A nanobody against a nuclear transport factor 2 family protein

The surface this nanobody covers is an alanine-rich helix, a neighbouring strand and the loops on either side. It belongs to a nuclear transport factor 2 family protein from an Acidimicrobiia bacterium.

Target: MTTAERPITESRIREFFDACNAGDVDAIASFFTHDAVYYGSLGPDDDGTAYRGVDEVRAGMAAFLGNYRDAHYSDVSVHVLGDRGFATWTFSGVPPSGEPFRYRGVDILEFAGNLIKKKDAFRKERTEPTGR

Starting nanobody: QVQLVESGGGLVQAGGSLRLSCAASGSTFSIFLNGWYRQAPGKERELVAAIVVGNGKTYYADSVKGRFTISRDNAKNTVYLQMNSLKPEDTAVYYCAATDWMTGTRYWGQGTQVTVSS

Modelled complex:
Amino acid sequence: MTTAERPITESRIREFFDACNAGDVDAIASFFTHDAVYYGSLGPDDDGTAYRGVDEVRAGMAAFLGNYRDAHYSDVSVHVLGDRGFATWTFSGVPPSGEPFRYRGVDILEFAGNLIKKKDAFRKERTEPTGR
Amino acid sequence: QVQLVESGGGLVQAGGSLRLSCAASGSTFSIFLNGWYRQAPGKERELVAAIVVGNGKTYYADSVKGRFTISRDNAKNTVYLQMNSLKPEDTAVYYCAATDWMTGTRYWGQGTQVTVSS
């Protein structure tokens, strides 16, 4: 049994979000396969903006997290079923515009062993509130 | 609404150097990531180098570490790729990219050819 073939666990995925909250981009990258793909929750294409391969994923995650002061994932709920899973969360931070904001989202995940092969991110779009 | 224009490509002998430039115009306020990519004939486009605008942190493909340097002049909205110790396998069309944090849109330049001869 090789270490790379251990199945993914919910605990392992929680460690990924801990690395994100620490801003530890090398640790973040270590959770992905070499050929991983990250589909951003924003972008003009059906899949948003895609980051392909671990090097591009590292850069994309680093830029996303580094764009916000106090970037933080909270309320993380993880569900793993074989080589697939999802994580729901609340993301918060302070963008360059200066006004703090938060939104709920989900990552739809595919795994190869204990590594992430695909991270497909979706967010609740916040529209102009009326009467709130 | 971001336009990217690359320059600085050309033909160079192995071991030589080139400096690529990428000038951005338009609504550049919310660009948070710049990258240089390359595509050789018959190959997939690959990330060569990236720079995070907010903190200046840089990332490189293993094949170019120590030889290529990405940098950014914020006042000119211009991204550079200094390519030293060039090898024939660096021959490709090089593309500049910029990603907008507000929309997620990634903008591409039209590319500049780099040819490294033996």

Numbering runs sequentially along each chain, with no antibody scheme. Every structure and every change in binding here is predicted, not measured.

The target helix runs from D55 to N67. The nanobody's CDR1 and CDR2 lie against it, while framework residues Y37 and L47 meet its acidic end. CDR3 reaches the target's T49 to Y51 strand and the loops around G43 and P95. Each step swaps binder residues in the parent, the best design so far.

The first step combines Y59D, T99S and T103E. Y59 in CDR2 rests on target V25, R58 and A62. In CDR3, T99 grazes target Y51, and T103 makes a backbone-to-backbone hydrogen bond with target G43. Following these swaps, the binder is predicted to bind far more weakly, and the parent stays. No reliable pose emerges. Losing an aromatic ring from a partly nonpolar patch could be costly, but the swaps cannot be separated.

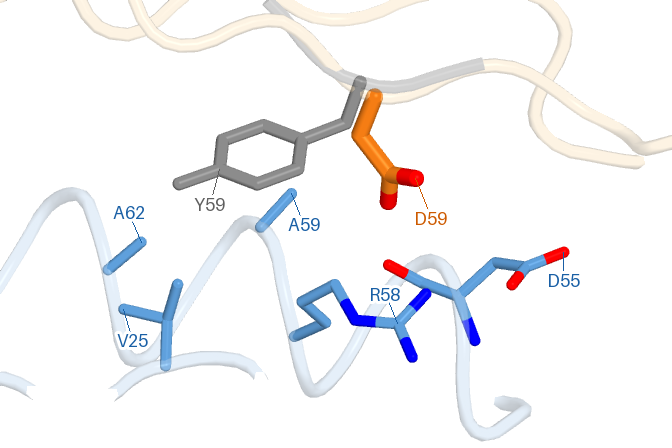
Y59D laid onto the parent's pose near target V25, R58 and A62, with the old side chain gray, the new one orange and target residues blue. Only one of the repeated predictions is pictured each time, with dashes for its possible hydrogen bonds; only those that persist from model to model count as bonds in the text.

Next is L33V in CDR1, where leucine sits against target A63. The thing to know about this swap is that it weakens the predicted interaction, so leucine stays. The variant cannot be placed with confidence. Valine is a carbon shorter, and an alanine offers little side chain to close the gap.

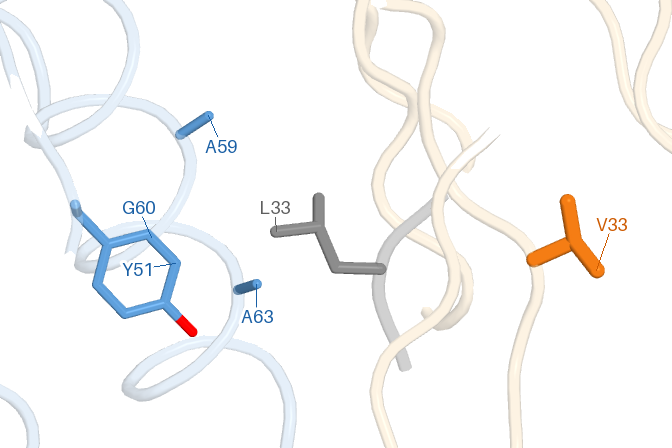
L33V laid onto the parent's pose beside target A59, G60 and A63.

F32L changes the neighbouring residue, whose ring lies on target A63 and N67. Judged against the parent, it confers diminished binding in the model and is dropped. The pose is uncertain, but leucine presumably covers this shallow stretch of helix less well than a flat ring.

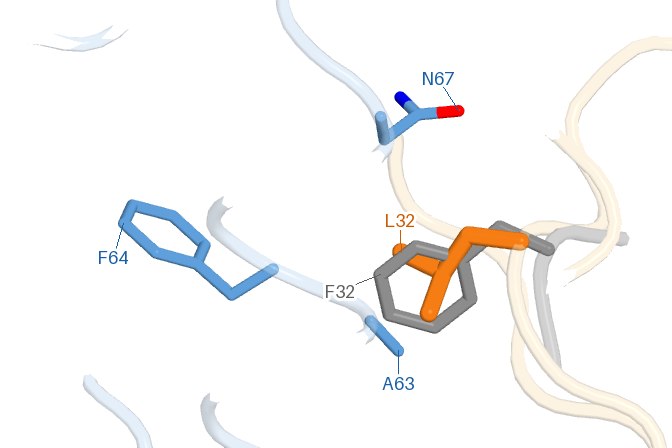
F32L beside target A63, F64 and N67.

T99N and R106N come together in CDR3. T99 only brushes target Y51, whereas R106 leans on target T49, hydrogen-bonds to the A50 backbone and forms a salt bridge with E56. This variant is predicted to be a much weaker binder and is set aside. It has no dependable pose. Asparagine lacks arginine's charge and reach, which makes R106N the likelier culprit, though T99N may contribute.

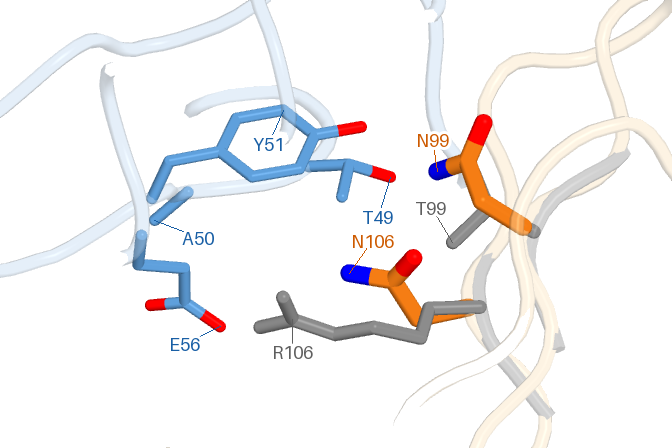
R106N and T99N laid onto the parent's pose near target T49, A50, Y51 and E56.

G104P alters a CDR3 glycine whose backbone hydrogen-bonds to target T49. Upon this swap, the complex is expected to form far less readily, so glycine remains. No convincing arrangement is found. Proline has no amide hydrogen and restricts the backbone, and either could disturb the bond to the strand.

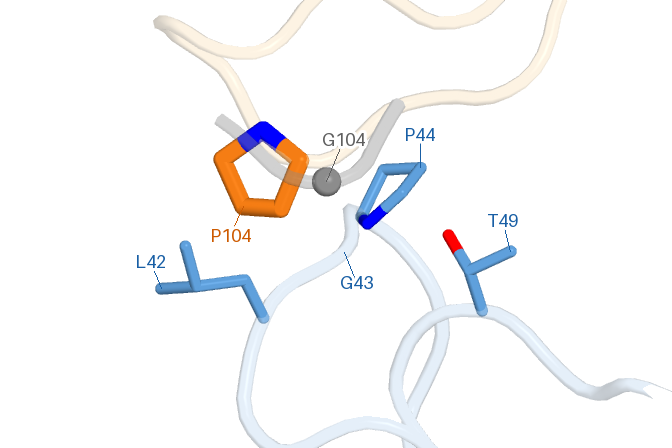
G104P laid onto the parent's pose near target L42, G43, P44 and T49.

R106Y now changes only the arginine that engages target T49, A50 and E56. Following the swap, predicted binding is much weaker, and the parent is unchanged. The pose is again unresolved. Tyrosine is large and can donate a hydrogen bond, so the loss suggests that this site needs the positive charge or flexible reach of arginine.

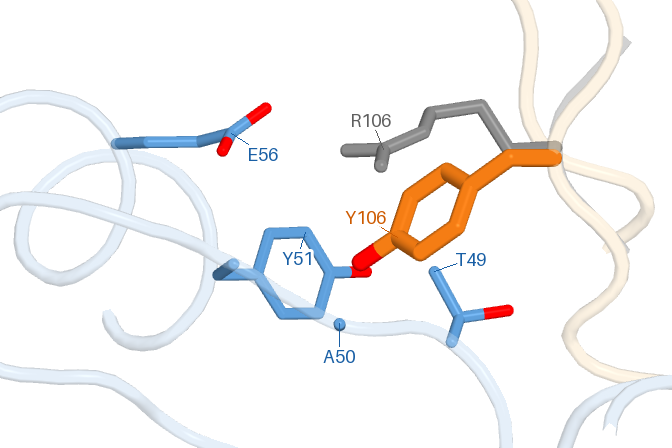
R106Y laid onto the parent's pose near target T49, A50, Y51 and E56.

The next step brings G54R, M102L and T105I. G54 in CDR2 has no lasting contact with the target. In CDR3, M102 skims target L42 and T105 rests on target P44. These swaps greatly strengthen the predicted interaction, and all three enter the new parent.

R54 lies against target N67 and hydrogen-bonds to the backbones of N67 and V94, despite the like charge of target R69 nearby. L102 still only skims L42, and I105 keeps the contact with P44. Arginine can donate to exposed carbonyls at a helix end, and isoleucine suits a nonpolar proline ring, but this step alone cannot divide the credit.

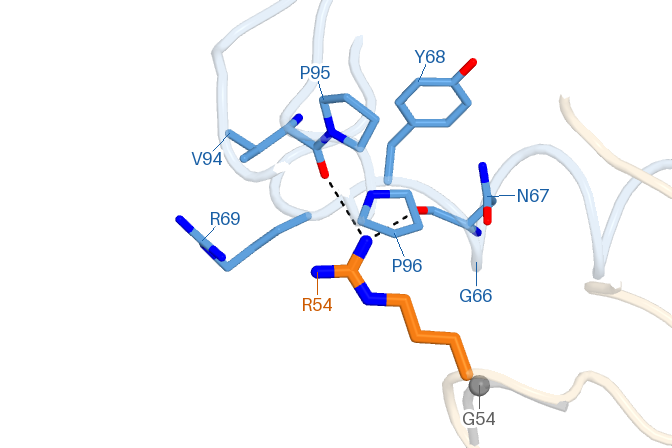
G54R near target N67, R69, V94 and P96.

V52N puts an amide in CDR2 where valine sits on target A62 and A63. Judged against the new parent, it reduces predicted binding and is not kept. N52 makes only glancing contact with target A62, A63 and G66. Binder Y59 picks up target A59, but R54 loses its bond to the V94 backbone. The alanine methyl groups probably favor a nonpolar partner, since they offer an amide no hydrogen bonds.

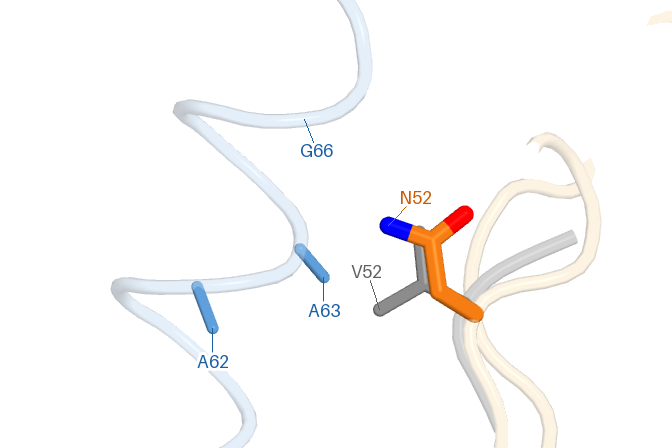
V52N opposite target A62, A63 and G66.

G104T returns to the glycine whose backbone bonds to target T49. As a variant of the parent, it is a far weaker binder in the prediction and is discarded. There is no trustworthy pose. Threonine branches right next to the backbone, so like proline it may hinder the local shape this loop needs.

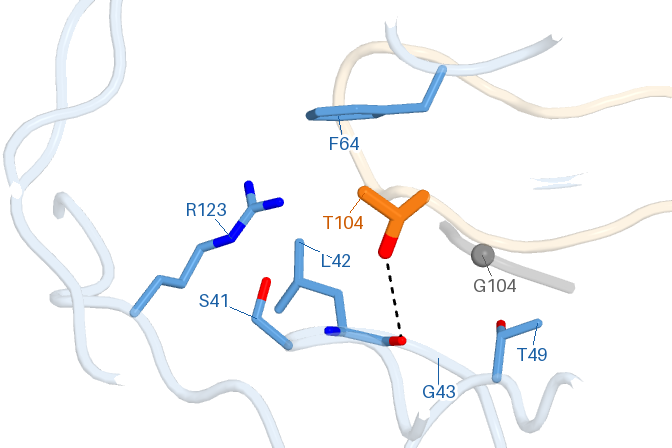
G104T near target L42, G43 and T49.

I105T restores the original threonine in place of the isoleucine on target P44. Upon this reversal, the modelled complex forms much less readily, so I105 stays. T105 only grazes target P44 and T49, and the whole binder shifts. Its F32 and L33 come off target A63, and its L47 leaves E56. New contacts appear, from binder F32 to target P96, V53 to G66 and Y59 to R58, but do not compensate. This isolates a contribution from isoleucine, whose nonpolar grip on P44 seems to steady the whole pose.

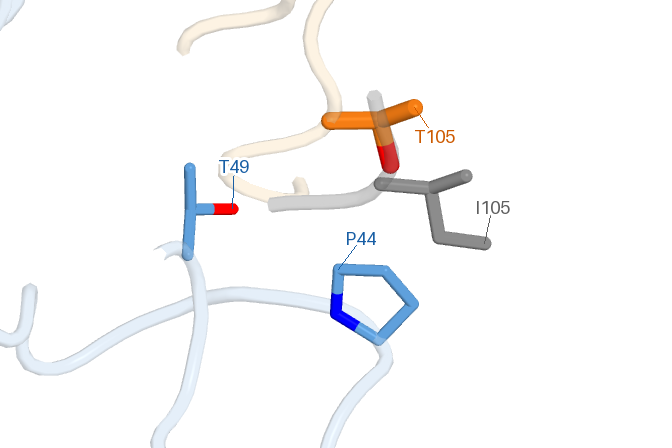
I105T beside target P44 and T49.

R54Y replaces the arginine that rests on target N67 and bonds to the N67 and V94 backbones. Following this swap, the binder is expected to bind more weakly, and arginine is retained. Y54 settles against target G66 and makes neither bond. The arginine's hydrogen bonding therefore seems to outweigh any repulsion from target R69.

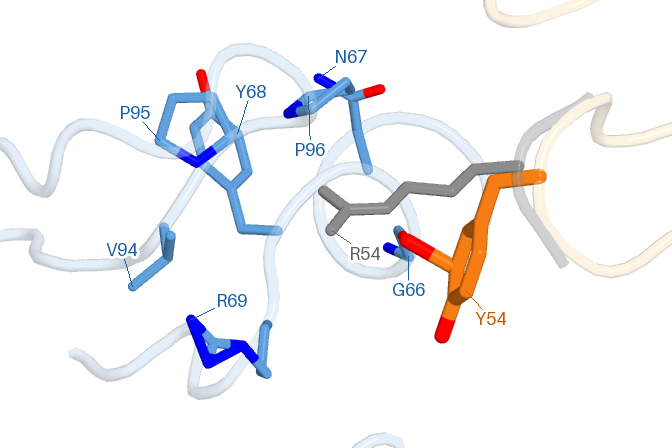
R54Y near target G66, N67, R69 and V94.

R54F, W101L and R106T arrive together. R54 bonds to the target backbone at N67 and V94, W101 in CDR3 lies on target N67, P95 and P96, and R106 holds target A50 and E56. The combination severely weakens the predicted interaction and is dropped. No pose is reliable. Losing both arginines' polar contacts would fit the earlier single swaps, leaving the effect of L101 unknown.

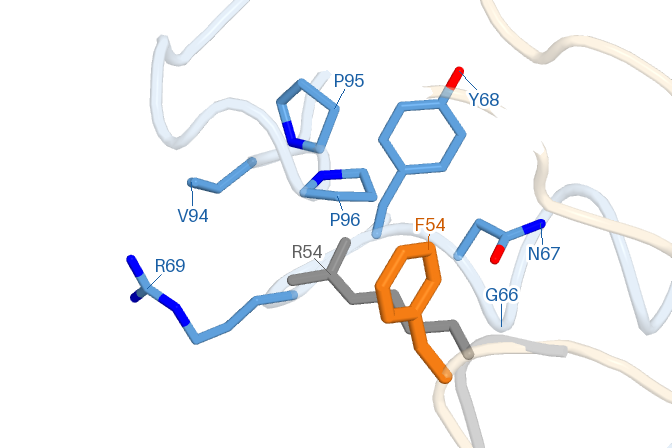
R54F near target G66, N67, V94 and P96.

W101Y changes just the tryptophan on target N67, P95 and P96. Judged against the parent, it confers improved binding in the model and is carried forward. Y101 keeps N67 and P96 but gives up P95. Aromatic rings sit well on proline, and the smaller ring may fit more easily, though the contacts do not explain the gain.

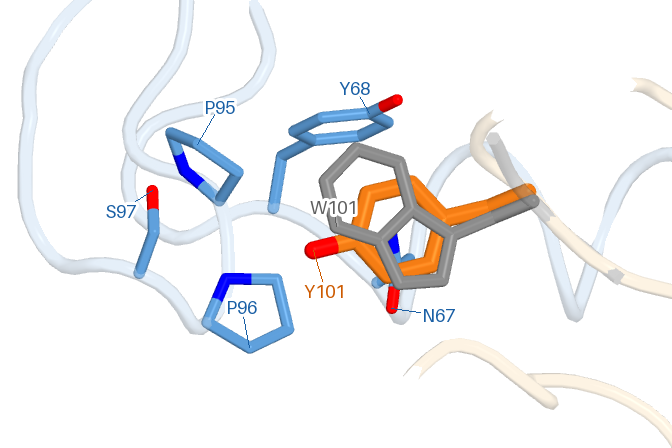
W101Y near target N67, P95 and P96.

R54G is paired with T103A. In this parent, R54 touches target N67 and P96 and keeps its bonds to the N67 and V94 backbones, while T103 pairs with the backbone of target G43. The variant is predicted to be a much weaker binder, and neither swap is kept. Its placement is uncertain. Glycine removes all the arginine's side-chain contacts, whereas alanine could in principle keep a backbone bond. That points toward position 54 without clearing T103A.

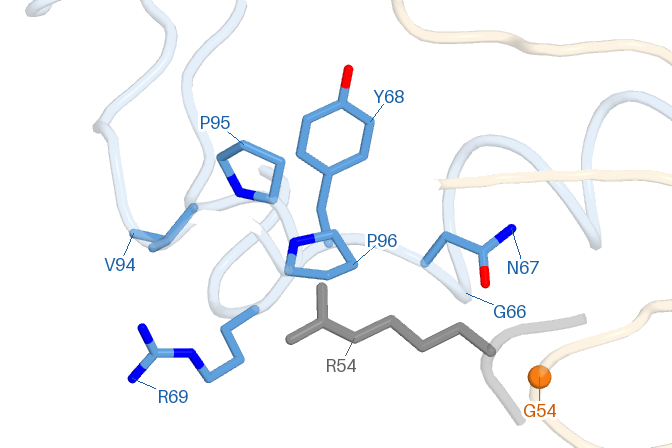
R54G near target N67, V94 and P96.

F29S comes with G104E. F29 in CDR1 has no persistent target contact, and G104 makes its backbone bond to target T49. Upon these swaps, the complex is predicted to form more readily, and both join the parent.

S29 also makes no steady contact. E104 preserves the backbone bond, lies against target L42 and T49, and hydrogen-bonds to Y51, while binder R106 loses its packing on T49. So glycine is not required here. Unlike proline or threonine, glutamate leaves the backbone fairly free while reaching a polar partner. It is the likelier source of the gain, although F29S is not tested alone.

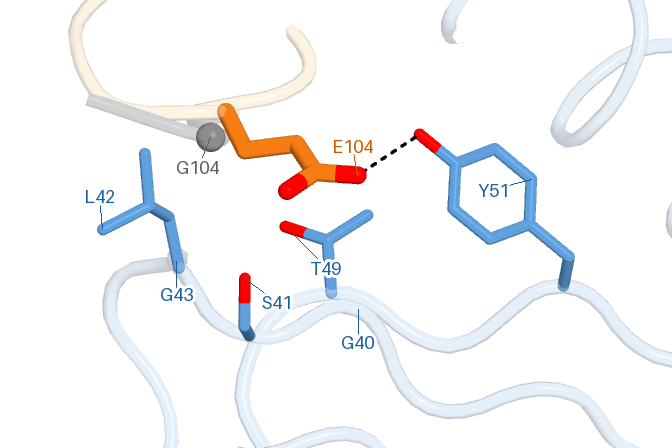
G104E among target L42, T49 and Y51.

F32Y and R54L change the ring on target A63 and N67, and the arginine that engages target N67, V94 and P96. Following these swaps, predicted binding is far weaker, and the parent stands. Y32 keeps the same partners. L54 touches N67 but loses P96 and the backbone bonds, and binder E104 no longer packs against target T49. The missing arginine is the likelier cause, though the added hydroxyl may also matter.

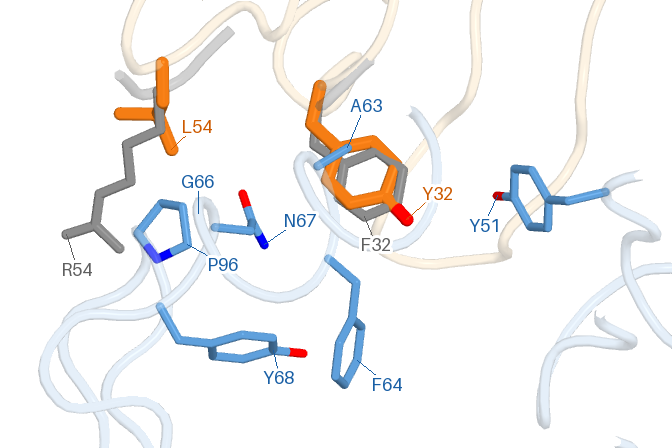
R54L and F32Y near target A63, N67 and P96.

The best design overall carries F29S, G54R, W101Y, M102L, G104E and T105I. It is predicted to bind far better than the start, with a confidently modelled interface.

Final nanobody: QVQLVESGGGLVQAGGSLRLSCAASGSTSSIFLNGWYRQAPGKERELVAAIVVRNGKTYYADSVKGRFTISRDNAKNTVYLQMNSLKPEDTAVYYCAATDYLTEIRYWGQGTQVTVSS

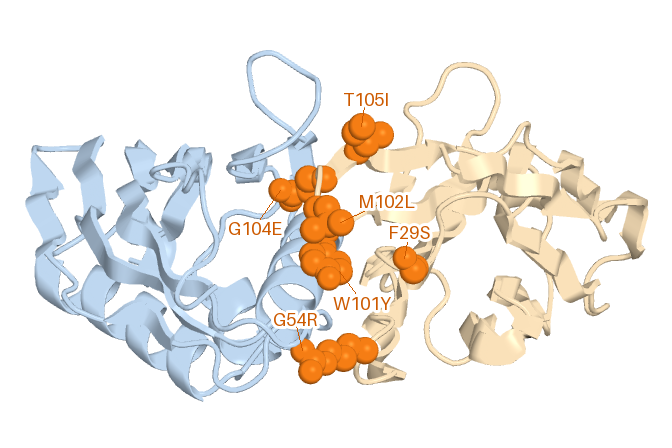
The final complex, with the target pale blue, the binder pale orange and the side chains that differ from the start as orange spheres.

Against this target, the predictions favor nonpolar cover for the helix around A62 and A63, supplied by binder F32, L33 and V52. Binder Y59, Y37 and L47 extend that cover toward the acidic end, though none is tested alone. They favor an arginine at either end of the site, R54 for the target's N67 and V94 backbones and R106 for A50 and E56.

In CDR3, they favor tyrosine at 101 against target P96, isoleucine at 105 against P44, and preserved backbone bonds from 103 and 104 to G43 and T49. Glutamate at 104 appears to suit target Y51. They disfavor smaller side chains at 32 and 33, polar ones at 52 and 105, proline or threonine at 104, and the loss of either arginine.